Substitutions in a minibinder against a Pseudomonas RimI-like acetylase

The target is the ribosomal protein S18 acetylase RimI-like enzyme from Pseudomonas.

Target sequence: MQTIRRAELQDAEYITALVTEAYTPYIARIGQKPAPMLEDYRQVLQDNETFVLTDSEEVVGVLVMSPEDTELLLVNVAVSARHKGKGLGKVLMTFCEEHARGKGLAAVRLYTHERMTENIEIYKKLGYLETHRATEDGFARVFMRKAL

Starting binder, 94 residues: GLEEVIEEVIKKIVKVGEEEGALKASEEELYEKGLKRRGEIVLIVAPVKPEKVLKVAKRLEEAIKKAGFDDYNFFFVYLENSLRVMILPADAEF

This is the structural model for those sequences.
């Protein structure tokens, strides 16, 4: 049974493990740990709207969102490496956009590291447009936005 | 095809929801207000009494599994006052 539900505090260790697994292959490409690997997920759960995708109660995806004025910031989306390429990222992104629509928000914004080129192409195919680039905390970021 | 799957899922939502005394929308309202199409994904939003969401979802999952809709994957979204079913082709990528 595949389920999307709000994350609970006890999910934090499983979210941490998932994020670590999903982002570790990118350390060499970026030259440092990607920003999501540096987060304290117990704190992330307190500060954000976080959902998990479970498969038979195993956490296989995570979605972290933060409403900001009239727009929704997609803080992080990750899928277990074993489950990539099976539409789970698309499901989480569709849920994110519907979540924003349900709140009456005008757009979804996100950013990703400029070297995560696969992510940039995926977001473009989903209708996101690049708005600008900036270096923040040593991360070279591409910012993108989709009007709802 | 997909339209037959949608029809069957909505019928199952209505049947389970009525048997549990949980559904807060008619079949017609599910089609008019709850059914959304987002590219390859179909979303069905069903208003359900908060205390019944998990029970309705479990019964619905069992009914869908027995129906054998092998060409599609189903995702159940648990929110406070609604059950949402997301339907994605089984061969979808990303």
């Amino acid at each position: 049974m595949q389920t999307i539900r709000r994350a609970e505090l006890q999910d934090a260790e499983y979210i941490t493990a998932l994020v670590t697994e999903a982002y570790t292959p990118y350390i060499a490409r970026i030259g440092q740990k990607p920003a999501p690997m540096l987060e304290d997920y117990r704190q992330v759960l307190q500060d954000n709207e976080t959902f998990v995708l479970t498969d038979s109660e195993e956490v296989v995806g995570v979605l972290v969102m933060s409403p900001e004025d009239t727009e929704l910031l997609l803080v992080n989306v990750a899928v277990s490496a074993r489950h990539k390429g099976k539409g789970l990222g698309k499901v989480l992104m569709t849920f994110c956009e519907e979540h924003a629509r349900g709140k009456g928000l005008a757009a979804v914004r996100l950013y990703t590291h400029e070297r995560m080129t696969e992510n940039i192409e995926i977001y473009k195919k989903l209708g996101y447009l690049e708005t600008h680039r900036a270096t923040e905390d040593g991360f070279a970021r591409v910012f993108m936005r989709k009007a709802l | 095809g997909l339209e037959e799957v949608i029809e069957e899922v909505i019928k199952k939502i209505v049947k389970v929801g009525e048997e549990e005394g949980a559904l807060k929308a008619s079949e017609e309202e599910l089609y008019e207000k709850g059914l959304k199409r987002r590219g390859e994904i179909v979303l069905i939003v069903a208003p359900v009494k908060p205390e019944k969401v998990l029970k309705v979802a479990k019964r619905l999952e069992e009914a869908i599994k027995k129906a054998g809709f092998d060409d599609y994957n189903f995702f159940f979204v648990y929110l406070e006052n609604s059950l949402r079913v997301m339907i994605l082709p089984a061969d979808a990528e990303f």

All structures and outcomes described here come from computed models of the complex, not from measurements.

1. E93K gives a predicted gain over the starting binder and becomes the parent. Like the glutamate it replaces, binder Lys93 lies in the terminal loop and only grazes target Gly85, Gly87 and Lys90, so its own contacts do not explain the result. Neighbouring Phe94 gains a backbone hydrogen bond to target Gly89 and leaves Leu126, which suggests that the loop settles differently.

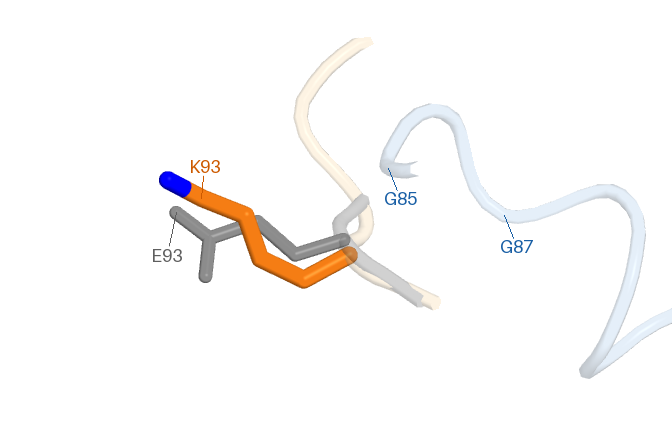
E93K near target Gly85 and Gly87, with the old side chain gray, the new one orange and target residues blue. Throughout, dashed lines are the polar contacts of just the one model drawn; some don't hold up in repeat predictions, and the text doesn't count them.

2. E40Q/F75L/A92G produces a large predicted loss, and the parent stays. Neutral Gln40 gives up the salt bridge to target Lys90, while Leu75, on the binder's third strand, exchanges target Leu88 for Ile4. Gly92 gains a backbone hydrogen bond to target Gly87, but binder Phe94 loses its bonds to target Gly87 and Leu88. No single substitution can be assigned the loss.

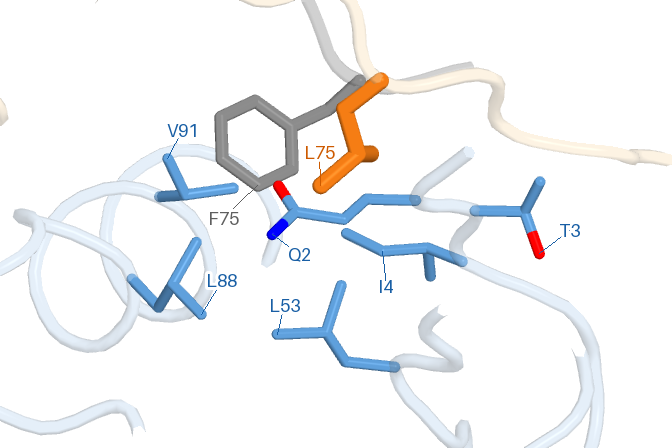
F75L with target Gln2, Thr3, Ile4, Leu53, Leu88 and Val91.

3. F75M alone is a predicted loss. The parent's Phe75 rests against target Gln2, Leu53, Leu88 and Val91, whereas methionine reaches only Gln2 and Val91. A broad, rigid ring probably covers this largely hydrophobic patch better than a flexible chain does. Phe75 is retained.

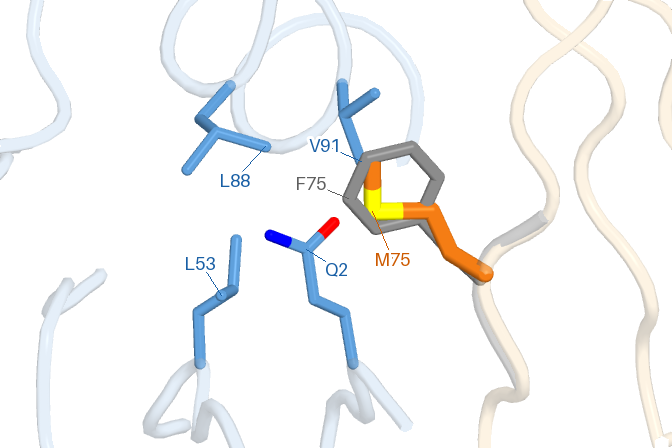
F75M with target Gln2, Leu53, Leu88 and Val91.

4. With L43K the predicted loss is large, and the mutant is discarded. Leu43, on the binder's second strand, lies against target Glu98. Lysine might seem a natural partner for that acid, yet the mutant cannot be placed reliably on the target. The position may need nonpolar bulk, although there are no dependable new contacts to confirm this.

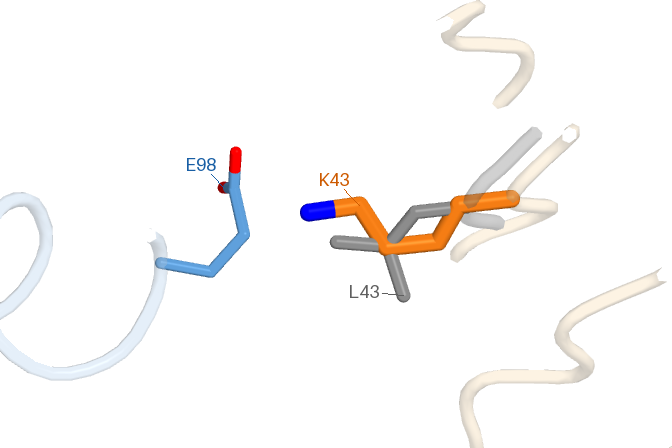
L43K beside target Glu98.

5. E61Q leaves predicted binding essentially unchanged, so the parent stands. Glu61, in the binder's third helix, touches target Met1 and hydrogen bonds to its backbone. Glutamine keeps the contact without the bond, suggesting that neither the bond nor the negative charge contributes much.

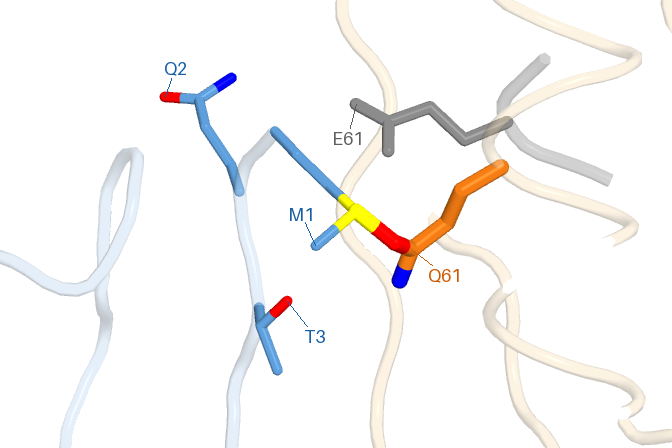
E61Q with target Met1, Gln2 and Thr3.

6. A large predicted loss follows L43N/F75L/V77I, which is dropped. In the parent, Leu43 meets target Glu98, Phe75 covers the patch around target Val91, and Val77 touches target Ile4 and Phe95. The mutant has no trustworthy bound arrangement. A polar residue at 43 may be harmful, as lysine appears to be, but the other substitutions could also contribute.

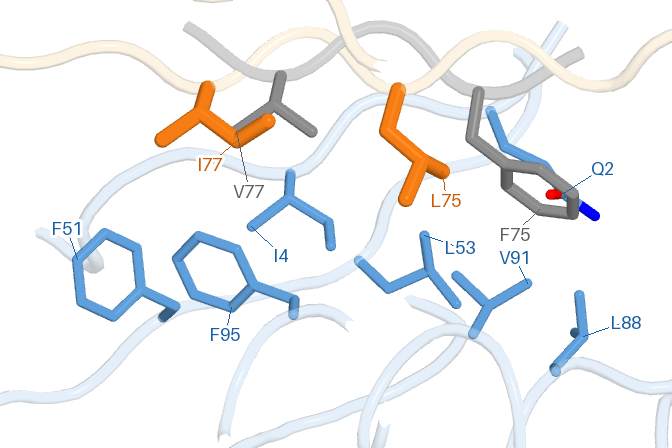
F75L and V77I with target Gln2, Ile4, Phe51, Leu53, Leu88, Val91 and Phe95.

7. E40V/R84N/L88W also incurs a large predicted loss and is set aside. Val40 cannot form the salt bridge to target Lys90, and Asn84 loses arginine's faint contact with target Phe95 and Glu98. On the binder's fourth strand, Trp88 meets target Val91 where leucine met Gly87. Binder Phe94 again loses its backbone bonds to target Gly87 and Leu88. Both the missing charge pair and the bulky indole are plausible causes.

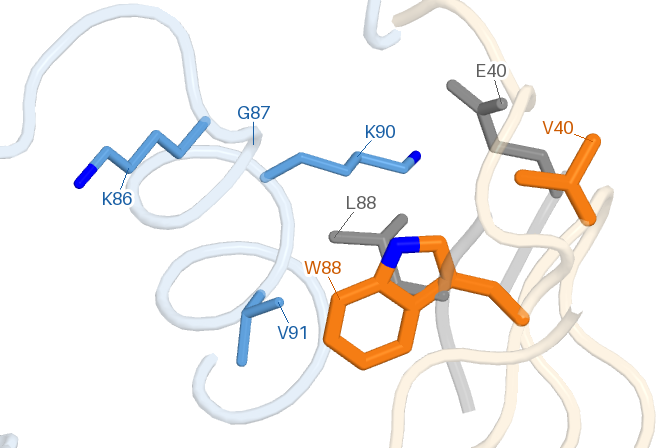
L88W and E40V with target Lys86, Gly87, Lys90 and Val91.

8. E40D is neutral in the prediction and is not adopted. Although shorter, aspartate in this binder loop still forms the salt bridge to target Lys90. Together with the losses in both mutants lacking an acid here, this suggests that charge matters more than length.

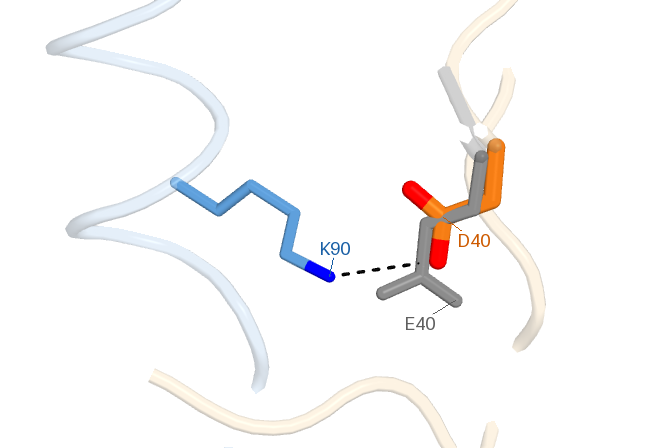
E40D beside target Lys90.

9. K58V/N73S/L88V makes no appreciable predicted difference, and the parent is kept. Binder Val58 just reaches target Met1, which lysine did not steadily touch, and Ser73 brushes target Gln2 as asparagine did. Val88 shifts its contact from target Gly87 to Val91. These positions appear tolerant, though opposing effects could cancel.

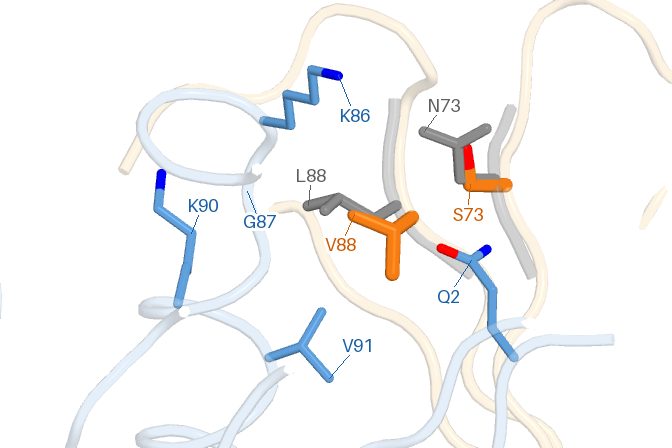
L88V and N73S with target Gln2, Lys86, Gly87, Lys90 and Val91.

10. F75Q results in a predicted loss, leaving phenylalanine in place. Binder Gln75 hydrogen bonds to target Gln2 and still touches Val91, but, like methionine, it loses target Leu53 and Leu88. The polar bond apparently does not compensate for the lost hydrophobic coverage.

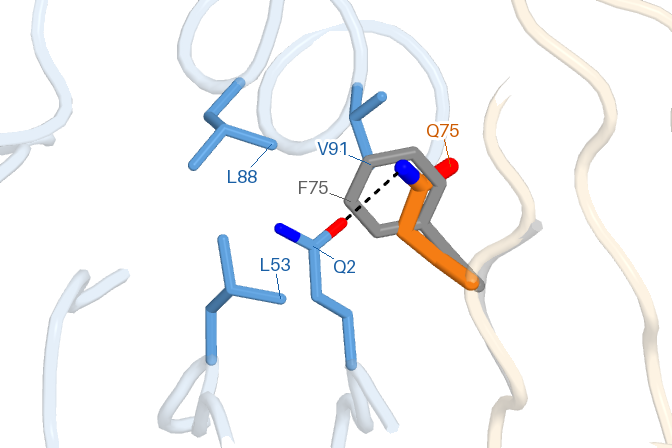
F75Q with target Gln2, Leu53, Leu88 and Val91.

11. For L43V/V77I/R84L the outcome is a predicted loss, so none is carried forward. The shorter Val43 only skims target Thr94 and Glu98, and Leu84 makes no lasting contact. Ile77 keeps valine's partners, target Ile4 and Phe95, while binder Met86 loses target Val91. Looser packing against the target helix bearing Val91 to Glu98 is a possible cause.

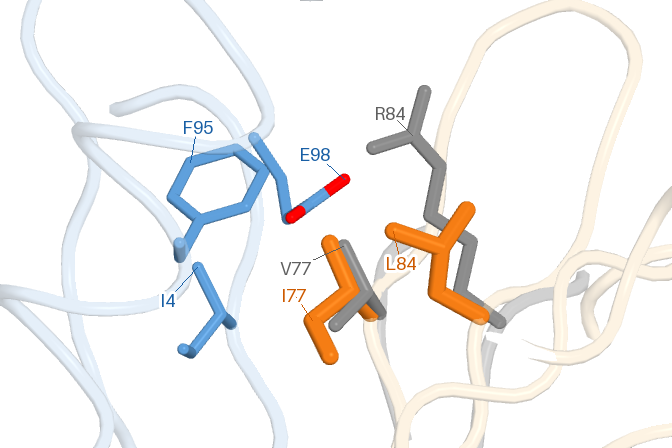
V77I and R84L with target Ile4, Phe95 and Glu98.

12. E61S/F74Y/V77L shows a large predicted loss and is rejected. Ser61 touches target Met1 without the hydrogen bond, Tyr74 remains marginal to target Gln2, and Leu77 still meets target Ile4 and Phe95. However, binder Tyr78 loses its backbone bond to Ile4, and binder Met86 leaves target Val91 and Thr94. The larger leucine may push the paired strands apart, but it is not tested alone.

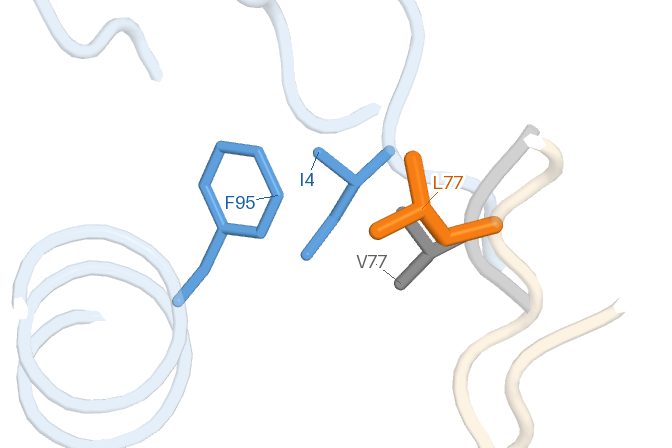
V77L with target Ile4 and Phe95.

13. N73V/A92V/K93F leads to a large predicted loss, and the parent is unchanged. The original side chains only graze the target, Asn73 at Gln2 and the other two around the Gly85 to Gly87 loop. No reliable complex emerges for the mutant, so contacts offer no explanation. Added hydrophobic bulk may hinder the binder's tail from settling there.

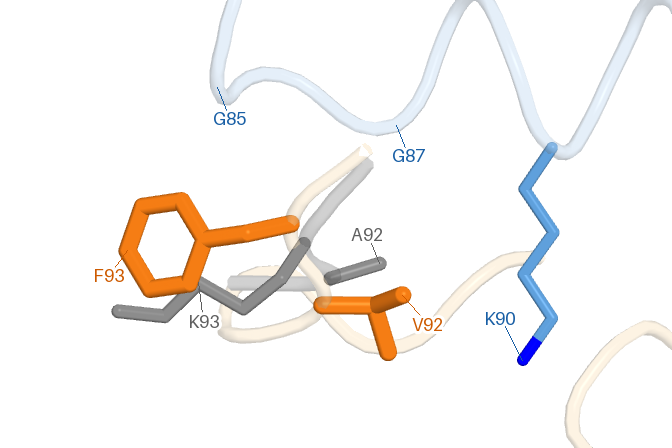
A92V and K93F with target Gly85, Gly87 and Lys90.

14. S26T/E61D/F76Y yields a predicted gain and becomes the new parent. Binder position 26 stays off the interface, and Asp61 touches target Met1 without glutamate's hydrogen bond. Tyr76 preserves phenylalanine's contact with Met1 and its backbone bonds to target Gln2 and Ile4. Binder Tyr78 picks up Met1, while Phe94 loses its bonds to target Gly87 and Leu88, so those bonds seem dispensable. The contacts do not clearly account for the gain or single out a substitution.

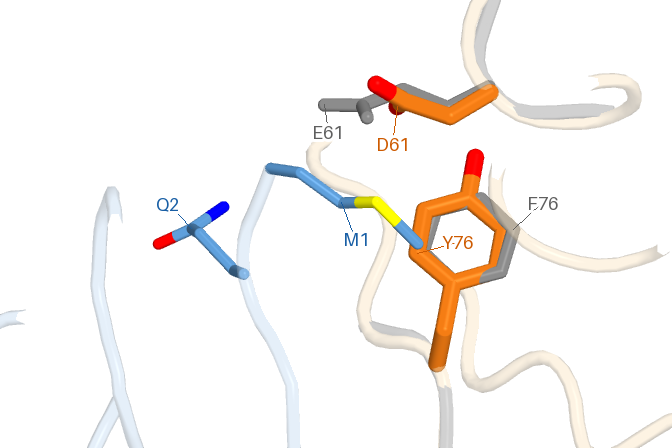
F76Y and E61D with target Met1 and Gln2.

15. Y78L brings a further predicted gain and is carried forward. Tyr78, on the binder's third strand, spans target Met1, Thr3 and Arg5. Leucine touches only Thr3 but keeps the backbone bond to target Ile4, while binder Leu88 loses contact with target Val91. Reduced contact does not itself explain a gain, though a smaller side chain may let the strands pair more comfortably.

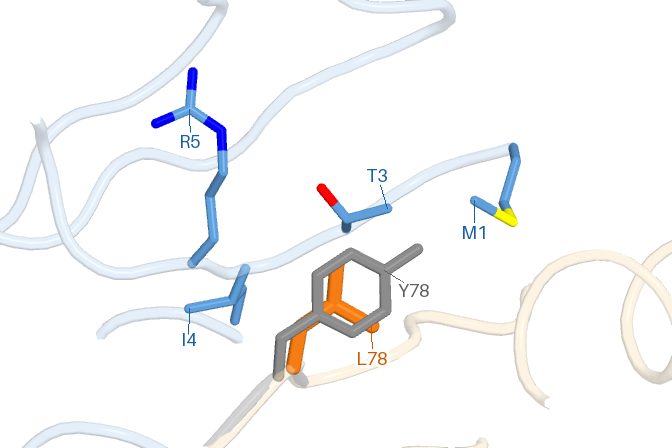
Y78L with target Met1, Thr3, Ile4 and Arg5.

16. Predicted binding is about level with M86V, which is not adopted. Met86, on the binder's fourth strand, lies against target Val91 and Thr94, and valine keeps only Val91. Binder Leu43 now reaches Thr94 and binder Asn73 hydrogen bonds to target Gln2, which may offset the shorter side chain.

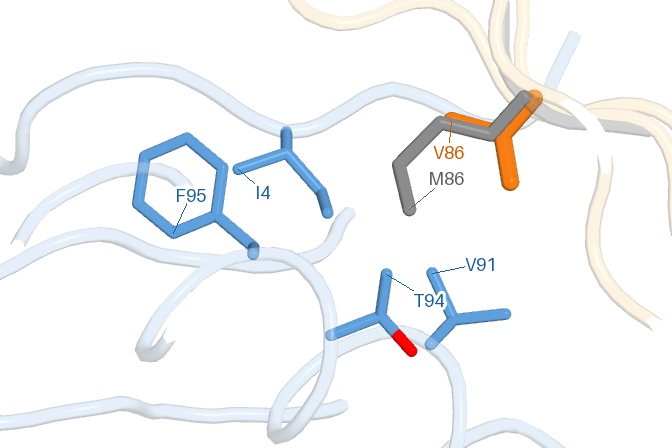
M86V with target Ile4, Val91, Thr94 and Phe95.

The best design is mutant 15, which carries S26T/E61D/F76Y/Y78L/E93K. It shows a large predicted gain over the starting binder, and its interface is modelled with confidence.

Final sequence: GLEEVIEEVIKKIVKVGEEEGALKATEEELYEKGLKRRGEIVLIVAPVKPEKVLKVAKRLDEAIKKAGFDDYNFFYVLLENSLRVMILPADAKF

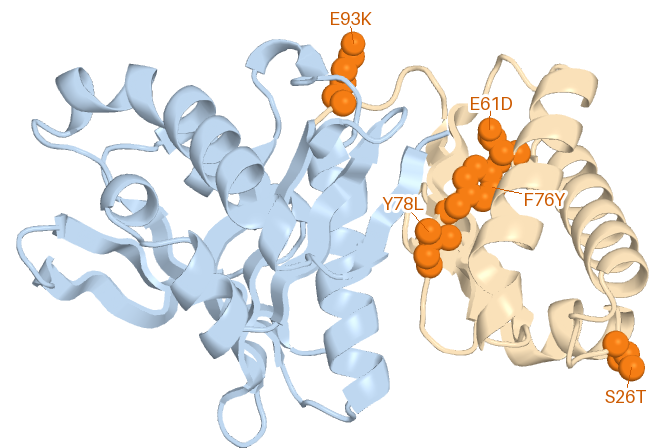
The final complex, with the target pale blue, the binder pale orange and side chains that differ from the start as orange spheres.

Against this target, the predictions favor a binder strand that pairs with the target's N-terminal strand, through backbone bonds from position 76 to target Gln2 and Ile4 and from position 78 to Ile4. Along that strand they favor phenylalanine at 75, covering target Leu53, Leu88 and Val91, and valine at 77, facing Ile4 and Phe95. An aromatic residue at 76 lies against target Met1, and leucine is preferred to tyrosine at 78.

Against the target helix, they favor leucine at 43 and either acid at 40, paired with target Lys90. Binder Arg38 forms a salt bridge with target Glu98, Ile41 covers target Lys90, Val91 and Thr94, and Phe94 lies against target Gly89, Lys90, Met93 and Ile122, although none of these three is varied. Lysine is preferred to glutamate at 93, while positions 61 and 86 allow some latitude.

The predictions most clearly disfavor lysine at 43 and methionine or glutamine at 75. Removing the acid at 40, enlarging Val77, and adding bulk at 88, 92 or 93 also accompany predicted losses, but only in combination with other substitutions.